Fitting an antibody to a YpoC-like protein

The target is a YpoC-like domain-containing protein from Bacillaceae, possibly just one domain of it. The site spans several helices and an adjoining loop.

Target sequence: MNDQSMTASDLLEEWNGMKAQLEDVFRKREQKNAKLLMEKGIALFNQFLNIANDLDVSIGKVISYDELDVKPVNLKERLEFIISRPHLYHSYRQLSELMIELQKLYVKNELIKKSSSRKS

Starting antibody Fv: VH: EVQLLESGGGLVQPGGSLRLSCAASGFTFDDYMMSWVRQAPGKGLEWVSSIIESGTRKYYADSVKGRFTISRDNSKNTLYLQMNSLRAEDTAVYYCARLGSLYFTDPDDKPVWGQGTTVTVSS VL: QAVLTQPASLSASPGASASLTCTLRSGFKVRKSAIYWYQQKPGSPPQYLLRYFSDSDKQQGSGVPSRFSGSKDASANAGILLISGLQSEDEADYYCMIIRHFRQVFGGGTKLTVL

In silico complex, binder last:
């Protein structure tokens, strides 16, 4: 497993742990804690998005969605809704969907790269 | 106002161990990814290890993997580096560094370096 | 092969400009990298100068004069630190750095001499 593949796996493991915490916090209706965890989840998605696009992780960087090669459909509109309303359970569900979609896109893109690397 | 103060350096024989500490002040420590960077005498900067804000993800240079362990205690605003199986090539000034936050954007979110602590590995 | 390559030394006159390059190895693309720049004077820790990703995504270090600026040369696959109006206190070692997969990679450094 190369460093990029291990890094993505570590991020997804962190997300899976956060999902358990988010489900608990939303079930208990702890809106302030839900907002804080969602903000961390959004940042984790941005980290994964950078990895999937071969971008260096830029701490404090605002991502330019229009220049991304690998992204879920309608990413800008969907993510901006989540960012503006991080306390909503609906935003958590949308973020979870974005994570799954990005994971699928990431796996597909890595298979294409792996095929090309073997031929060269 | 932001300060990083390293300690725990010293003279140690090959195969020995040292534990470095970095006391942080003037910022919210648990909001930042932290790193150790070293510089051998007369040489350039070499990244050693990083740890994310929560401590759940840790990253190591290949040269130290399996021998060094980075950790943090957010309740004490302290970063650590446990160095085992030390070698002569580990001789360096070790800097504690705050790189930035993975989880928020802040205009004051700029890299900061400590003063360094010297580790000498010699027979 | 080093990931980041910097010339070992560079000399320039007071008042002139110095252009310090940081070339990425084949397999890394400068347009996808945020380039961090650090200054180090003898006996002192490194100090953050600036970070450059693009003209719309850059950051100046605290107290760093505007005569220090970052840019990129895509055809050379390189980041560039430009120091205009060189002063004697600019004589120092300069390091570039990128972050890839949360791992930091430093260039070998350039010793800038101001004559």
């Amino acid at each position: 497993m190369n460093d990029q593949s291990m890094t993505a796996s570590d991020l997804l493991e962190e997300w899976n742990g956060m999902k358990a915490q988010l489900e608990d916090v939303f079930r208990k209706r702890e809106q302030k804690n839900a907002k804080l965890l969602m903000e961390k989840g959004i940042a984790l998605f941005n980290q994964f998005l950078n990895i999937a696009n071969d971008l260096d992780v830029s701490i404090g960087k605002v991502i330019s969605y229009d220049e991304l090669d690998v992204k879920p459909v309608n990413l800008k509109e969907r993510l901006e809704f989540i960012i503006s309303r991080p306390h909503l359970y609906h935003s958590y569900r949308q973020l979870s969907e974005l994570m799954i979609e990005l994971q699928k896109l990431y796996v597909k893109n890595e298979l294409i790269k792996k095929s090309s690397s073997r031929k060269s | 106002e932001v300060q990083l103060l390293e300690s725990g350096g010293g003279l140690v024989q090959p195969g020995g161990s040292l534990r470095l500490s970095c006391a942080a002040s003037g910022f919210t420590f648990d909001d930042y990814m932290m790193s150790w960077v070293r510089q051998a005498p007369g040489k350039g900067l070499e990244w050693v290890s990083s740890i994310i804000e929560s401590g759940t993800r840790k990253y190591y240079a290949d040269s130290v993997k399996g021998r060094f362990t980075i950790s943090r205690d957010n309740s004490k605003n302290t970063l650590y580096l446990q160095m085992n199986s030390l070698r002569a090539e580990d001789t360096a000034v070790y800097y504690c560094a705050r790189l930035g936050s993975l989880y928020f954007t802040d205009p004051d979110d700029k890299p900061v370096w400590g003063q360094g602590t010297t580790v000498t590995v010699s027979s | 092969q080093a990931v980041l390559t910097q010339p070992a030394s560079l000399s320039a006159s007071p008042g002139a400009s110095a252009s310090l390059t940081c070339t990425l190895r084949s397999g890394f693309k400068v347009r996808k990298s945020a380039i961090y720049w650090y200054q180090q004077k003898p006996g002192s820790p490194p100090q953050y100068l600036l970070r450059y990703f693009s003209d719309s995504d850059k950051q100046q270090g605290s107290g760093v004069p505007s005569r220090f600026s970052g840019s990129k040369d895509a055809s050379a696959n390189a980041g560039i630190l430009l120091i205009s109006g060189l002063q004697s206190e600019d004589e120092a070692d300069y390091y570039c750095m990128i972050i890839r997969h949360f791992r930091q990679v430093f260039g070998g450094g350039t010793k800038l001499t101001v004559l």

Antibody residues are marked VH or VL and numbered sequentially along each chain. All structures and outcomes here are computed, not measured.

Problem: What does VL I98Y, in CDR-L3, do to the starting design?

Solution: Predicted affinity rises, and the change is kept. Isoleucine only grazes target Asp56, while the larger tyrosine rests against it. A backbone hydrogen bond also forms between VL Ala34 and that aspartate, suggesting a better seated target loop.

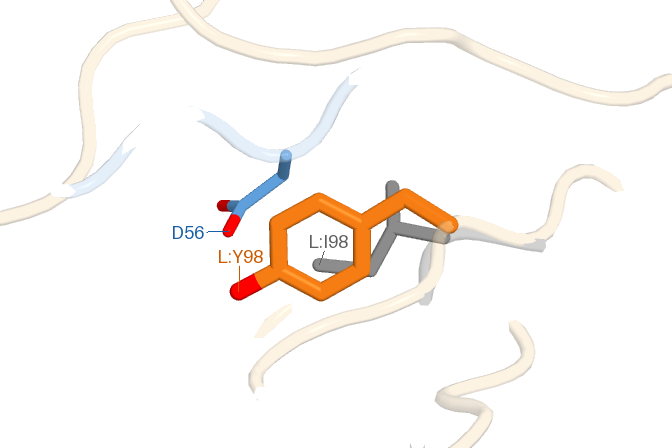
VL I98Y beside target Asp56, with the old side chain gray, the new one orange and target residues blue. These views use one predicted model apiece and draw its polar contacts as dashes; the text counts only contacts that most of the models share.

Problem: What follows from reversing a CDR-L3 charge with VL R100E?

Solution: A large predicted loss. Arginine forms salt bridges with target Asp54 and Asp56, which would probably repel glutamate. The candidate cannot be placed reliably.

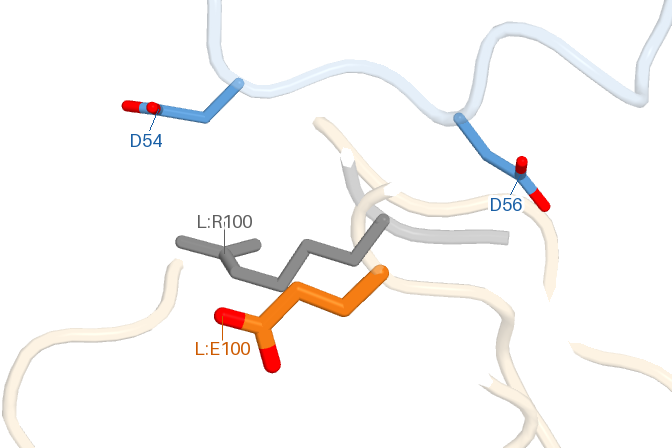
VL R100E with target Asp54 and Asp56.

Problem: How does VL H101R fare next door?

Solution: Predicted affinity holds about level, so histidine stays. Both side chains meet target Gln4, and arginine adds Ile51 and salt bridges to Asp54 and Asp56. However, CDR-L1 loses its bridges to target Glu67 and Asp69, perhaps cancelling the benefit.

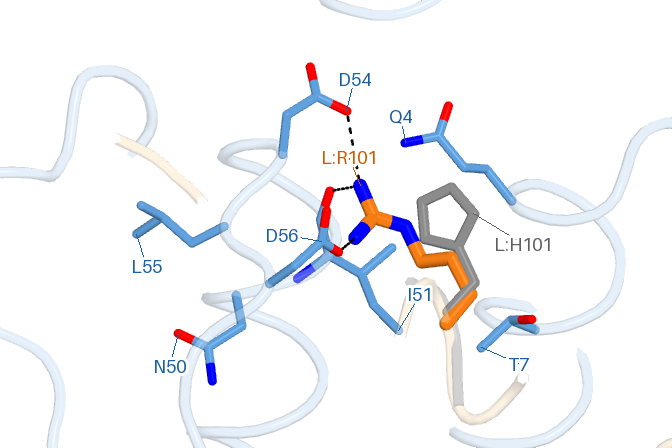
VL H101R among target Gln4, Ile51, Asp54 and Asp56.

Problem: What about exchanging rings in CDR-L3 with VL F102H?

Solution: The modelled interface deteriorates sharply, leaving the binding position uncertain. Phenylalanine lies against target Thr7 and Gln47, a surface the smaller, more polar histidine may cover poorly.

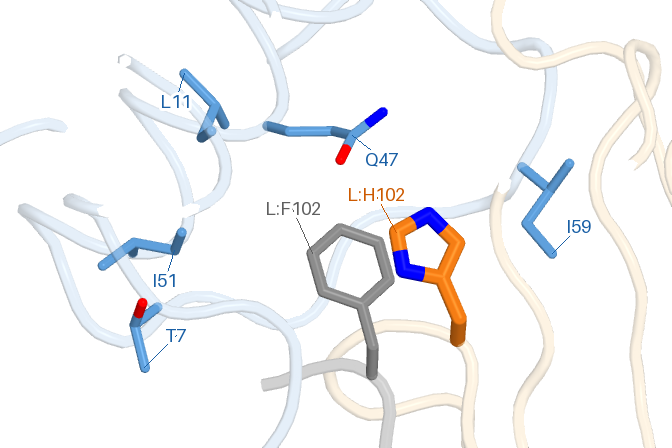
VL F102H near target Thr7, Leu11, Gln47, Ile51 and Ile59.

Problem: How does VL S33N/A34I/R51N, spanning CDR-L1 and the framework, perform?

Solution: Predicted affinity falls steeply, and no dependable pose emerges. Beforehand, VL Ser33 skims target Asp56, VL Ala34 lies along Asp56 to Ser58, and VL Arg51 touches Ser58. Branched isoleucine might crowd this stretch, but the three effects cannot be separated.

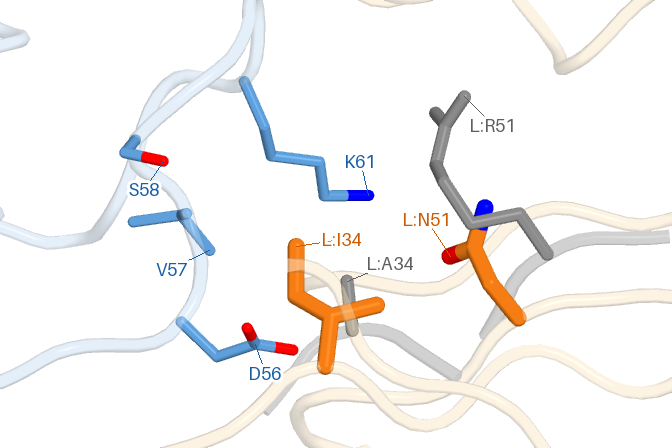
VL A34I/R51N beside target Asp56, Val57, Ser58 and Lys61.

Problem: What does the framework change VL R51I do alone?

Solution: It is predicted to diminish binding. Arginine reaches target Ser58, whereas the shorter isoleucine finds no lasting contact. The backbone hydrogen bond from VH Leu102 to target Gln47 also disappears, so the effect may spread across both chains.

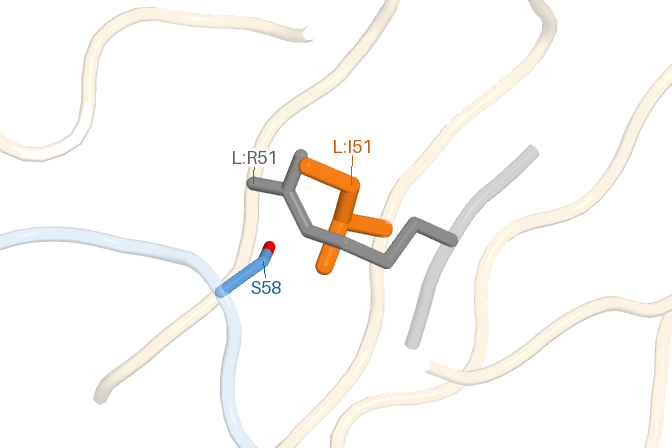
VL R51I with target Ser58.

Problem: What happens when VH L102G removes a CDR-H3 side chain?

Solution: The predicted effect is strongly negative. Leucine nestles against target Gln47 and Ile59, while the glycine candidate has no trustworthy placement. Lost packing and a floppier loop are both plausible causes.

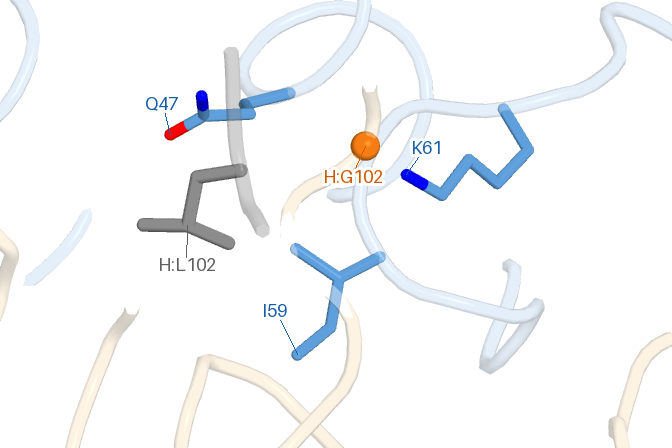
VH L102G, overlaid on the earlier design's pose, with target Gln47, Ile59 and Lys61.

Problem: How does an acid fare in CDR-L1, as VL A34D?

Solution: The modelled interface improves, making this the best design so far. Aspartate keeps alanine's backbone pairing with target Asp56 and adds hydrogen bonds to Ser58 and a salt bridge to Lys61. It appears to suit a positive spot on an otherwise acidic loop.

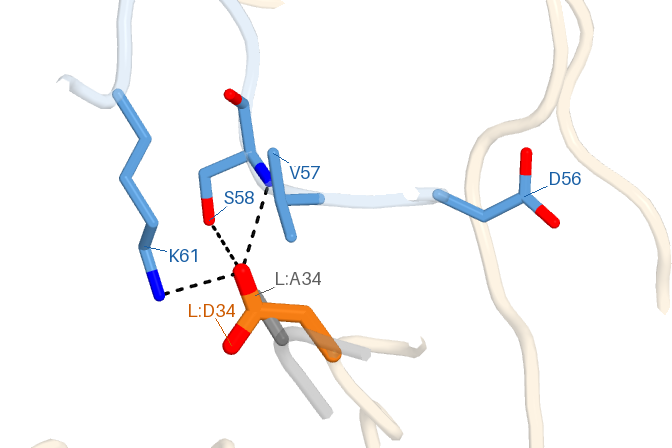
VL A34D alongside target Asp56, Val57, Ser58 and Lys61.

Problem: With VL Asp34 in place, what does VL H101R do?

Solution: Predicted affinity is again essentially unchanged, and histidine remains. Arginine bridges to target Asp54 and Asp56 but gives up Asp3, while VH Phe104 loses target Leu36 and Lys40. The new contacts seem to be a trade for old ones.

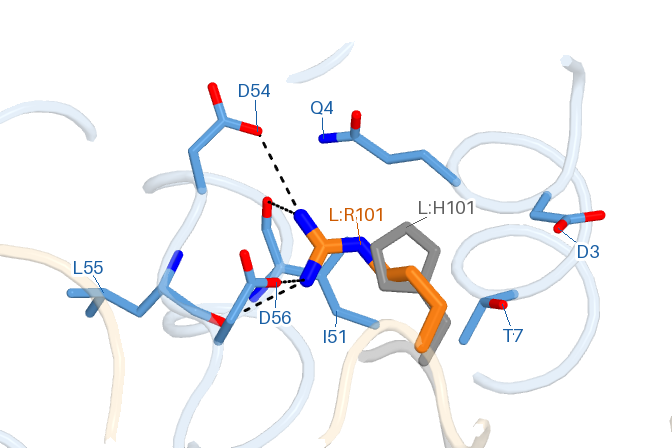
VL H101R amid target Asp3, Gln4, Thr7, Asp54 and Asp56.

Problem: What comes of putting a charge into CDR-H3 with VH L99K?

Solution: Predicted affinity falls sharply. Lysine actually makes fuller contact with target Ile59 than leucine does, but burying a charge beside a hydrophobic residue is probably costly. VH Phe104 also parts from target Leu36 and Lys40.

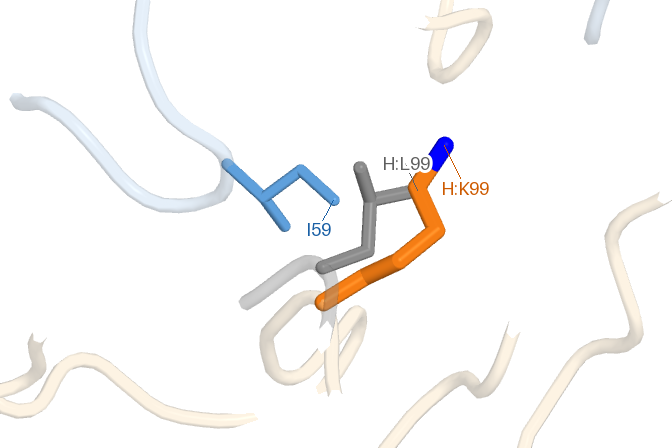
VH L99K next to target Ile59.

Problem: How does the combination VL D34E/R100I/F102I turn out?

Solution: It brings a large predicted loss. VL Glu34 retains the bridge to target Lys61, but VL Ile100 cannot bridge to Asp56, and VL Ile102 loses phenylalanine's contacts with Thr7, Gln47 and Ile59. Earlier single changes make these CDR-L3 positions the likelier causes, though neither is isolated here.

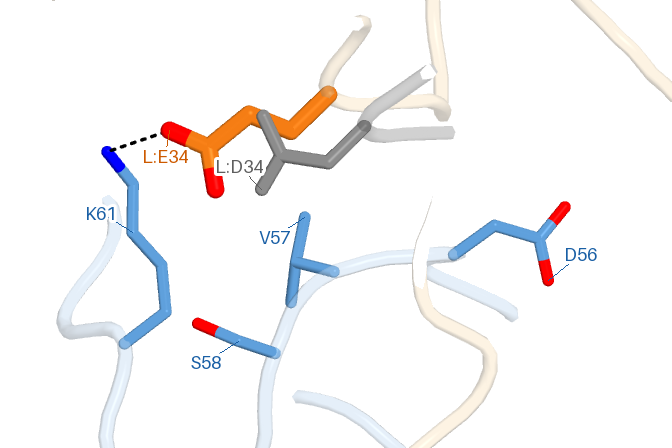
VL D34E with target Asp56, Val57, Ser58 and Lys61.

Problem: What does VH R57S/S101R do together with VL K32R?

Solution: The set is predicted to boost binding and is carried forward. In CDR-L1, VL Arg32 keeps lysine's hydrogen bonds to the target backbone and adds a bridge to Asp69. In CDR-H2, VH Ser57 still touches target Asp10 but surrenders bridges to Asp10, Glu13 and Glu14. In CDR-H3, VH Arg101, like serine, only brushes target Ile59 and Gly60. These contacts do not clearly explain the gain, and no single change can claim it.

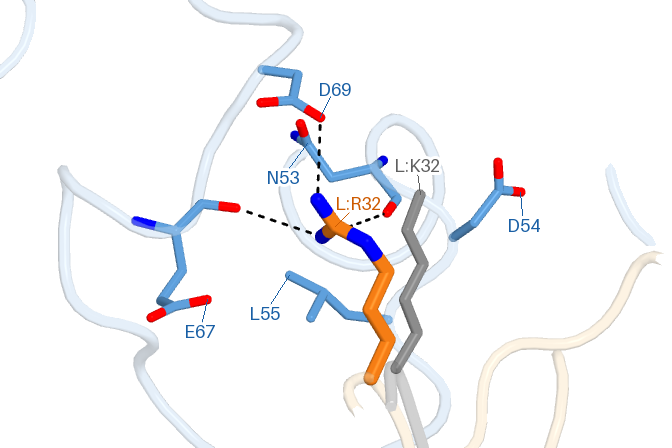
VL K32R near target Asn53, Asp54, Leu55, Glu67 and Asp69.

Problem: What does a larger CDR-H3 side chain, VH T105Y, bring?

Solution: The predicted effect is roughly neutral, so threonine stays. Tyrosine leans on target Gly60 and Lys61, where threonine hardly reaches the loop. Meanwhile, VH Tyr103 loses target Ala43 and VH Phe104 loses Glu39, possibly offsetting the added contact.

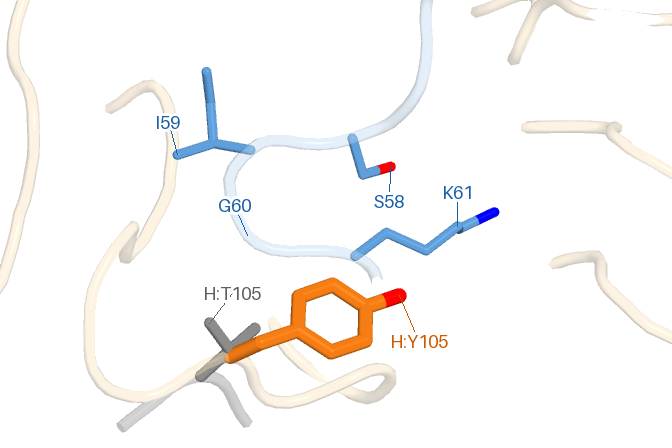
VH T105Y beside target Ser58, Ile59, Gly60 and Lys61.

Problem: What results from pairing VH G100I/Y103W with VL R51E?

Solution: The modelled interface deteriorates badly. VL Glu51 turns a like-charge encounter with target Lys61 into a salt bridge, and VH Ile100 meets Ser58 where glycine grazed Ile59. Yet the antibody shifts, and VH Trp103 touches target Glu39 and Lys40 without tyrosine's contacts to Met18, Ala43 and Leu44. Added CDR-H3 bulk may be responsible, although the changes are not tested separately.

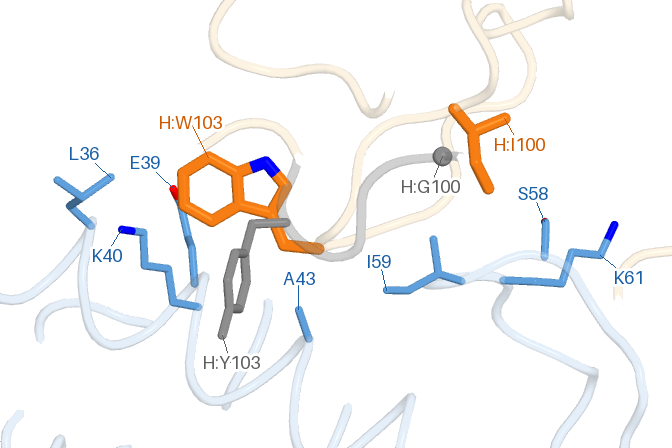
VH G100I/Y103W among target Glu39, Lys40, Ala43, Ser58 and Ile59.

The best design overall carries VH R57S/S101R and VL K32R/A34D/I98Y. Its interface is confidently modelled, with a large predicted gain over the start.

Final sequence: VH: EVQLLESGGGLVQPGGSLRLSCAASGFTFDDYMMSWVRQAPGKGLEWVSSIIESGTSKYYADSVKGRFTISRDNSKNTLYLQMNSLRAEDTAVYYCARLGRLYFTDPDDKPVWGQGTTVTVSS VL: QAVLTQPASLSASPGASASLTCTLRSGFKVRRSDIYWYQQKPGSPPQYLLRYFSDSDKQQGSGVPSRFSGSKDASANAGILLISGLQSEDEADYYCMYIRHFRQVFGGGTKLTVL

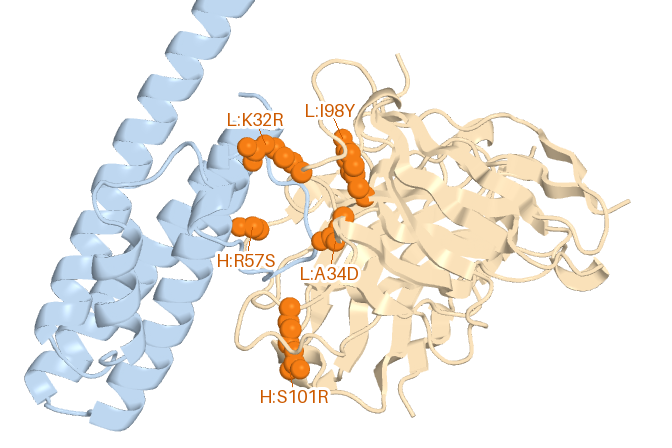
The final complex, with the target pale blue, the antibody pale orange and side chains that differ from the start as orange spheres.

For this target, the predictions favor matching the loop's charges locally: VL Arg100 at target Asp56, a basic VL residue 32 near Asp69, and VL Asp34 at Lys61. VL positions 32 and 34 also pair with the backbone of target Asp56, and tyrosine is preferred to isoleucine at VL 98.

On the helices, they favor hydrophobic and aromatic side chains: VL Phe102 by target Thr7 and Gln47, VH Leu102 by Ala43 and Gln47, and VH Tyr103 and Phe104 around Lys40. They argue against glutamate at VL 100, histidine at VL 102, isoleucine at VL 51, glycine at VH 102 and lysine at VH 99, and against counting on extra salt bridges that displace existing contacts.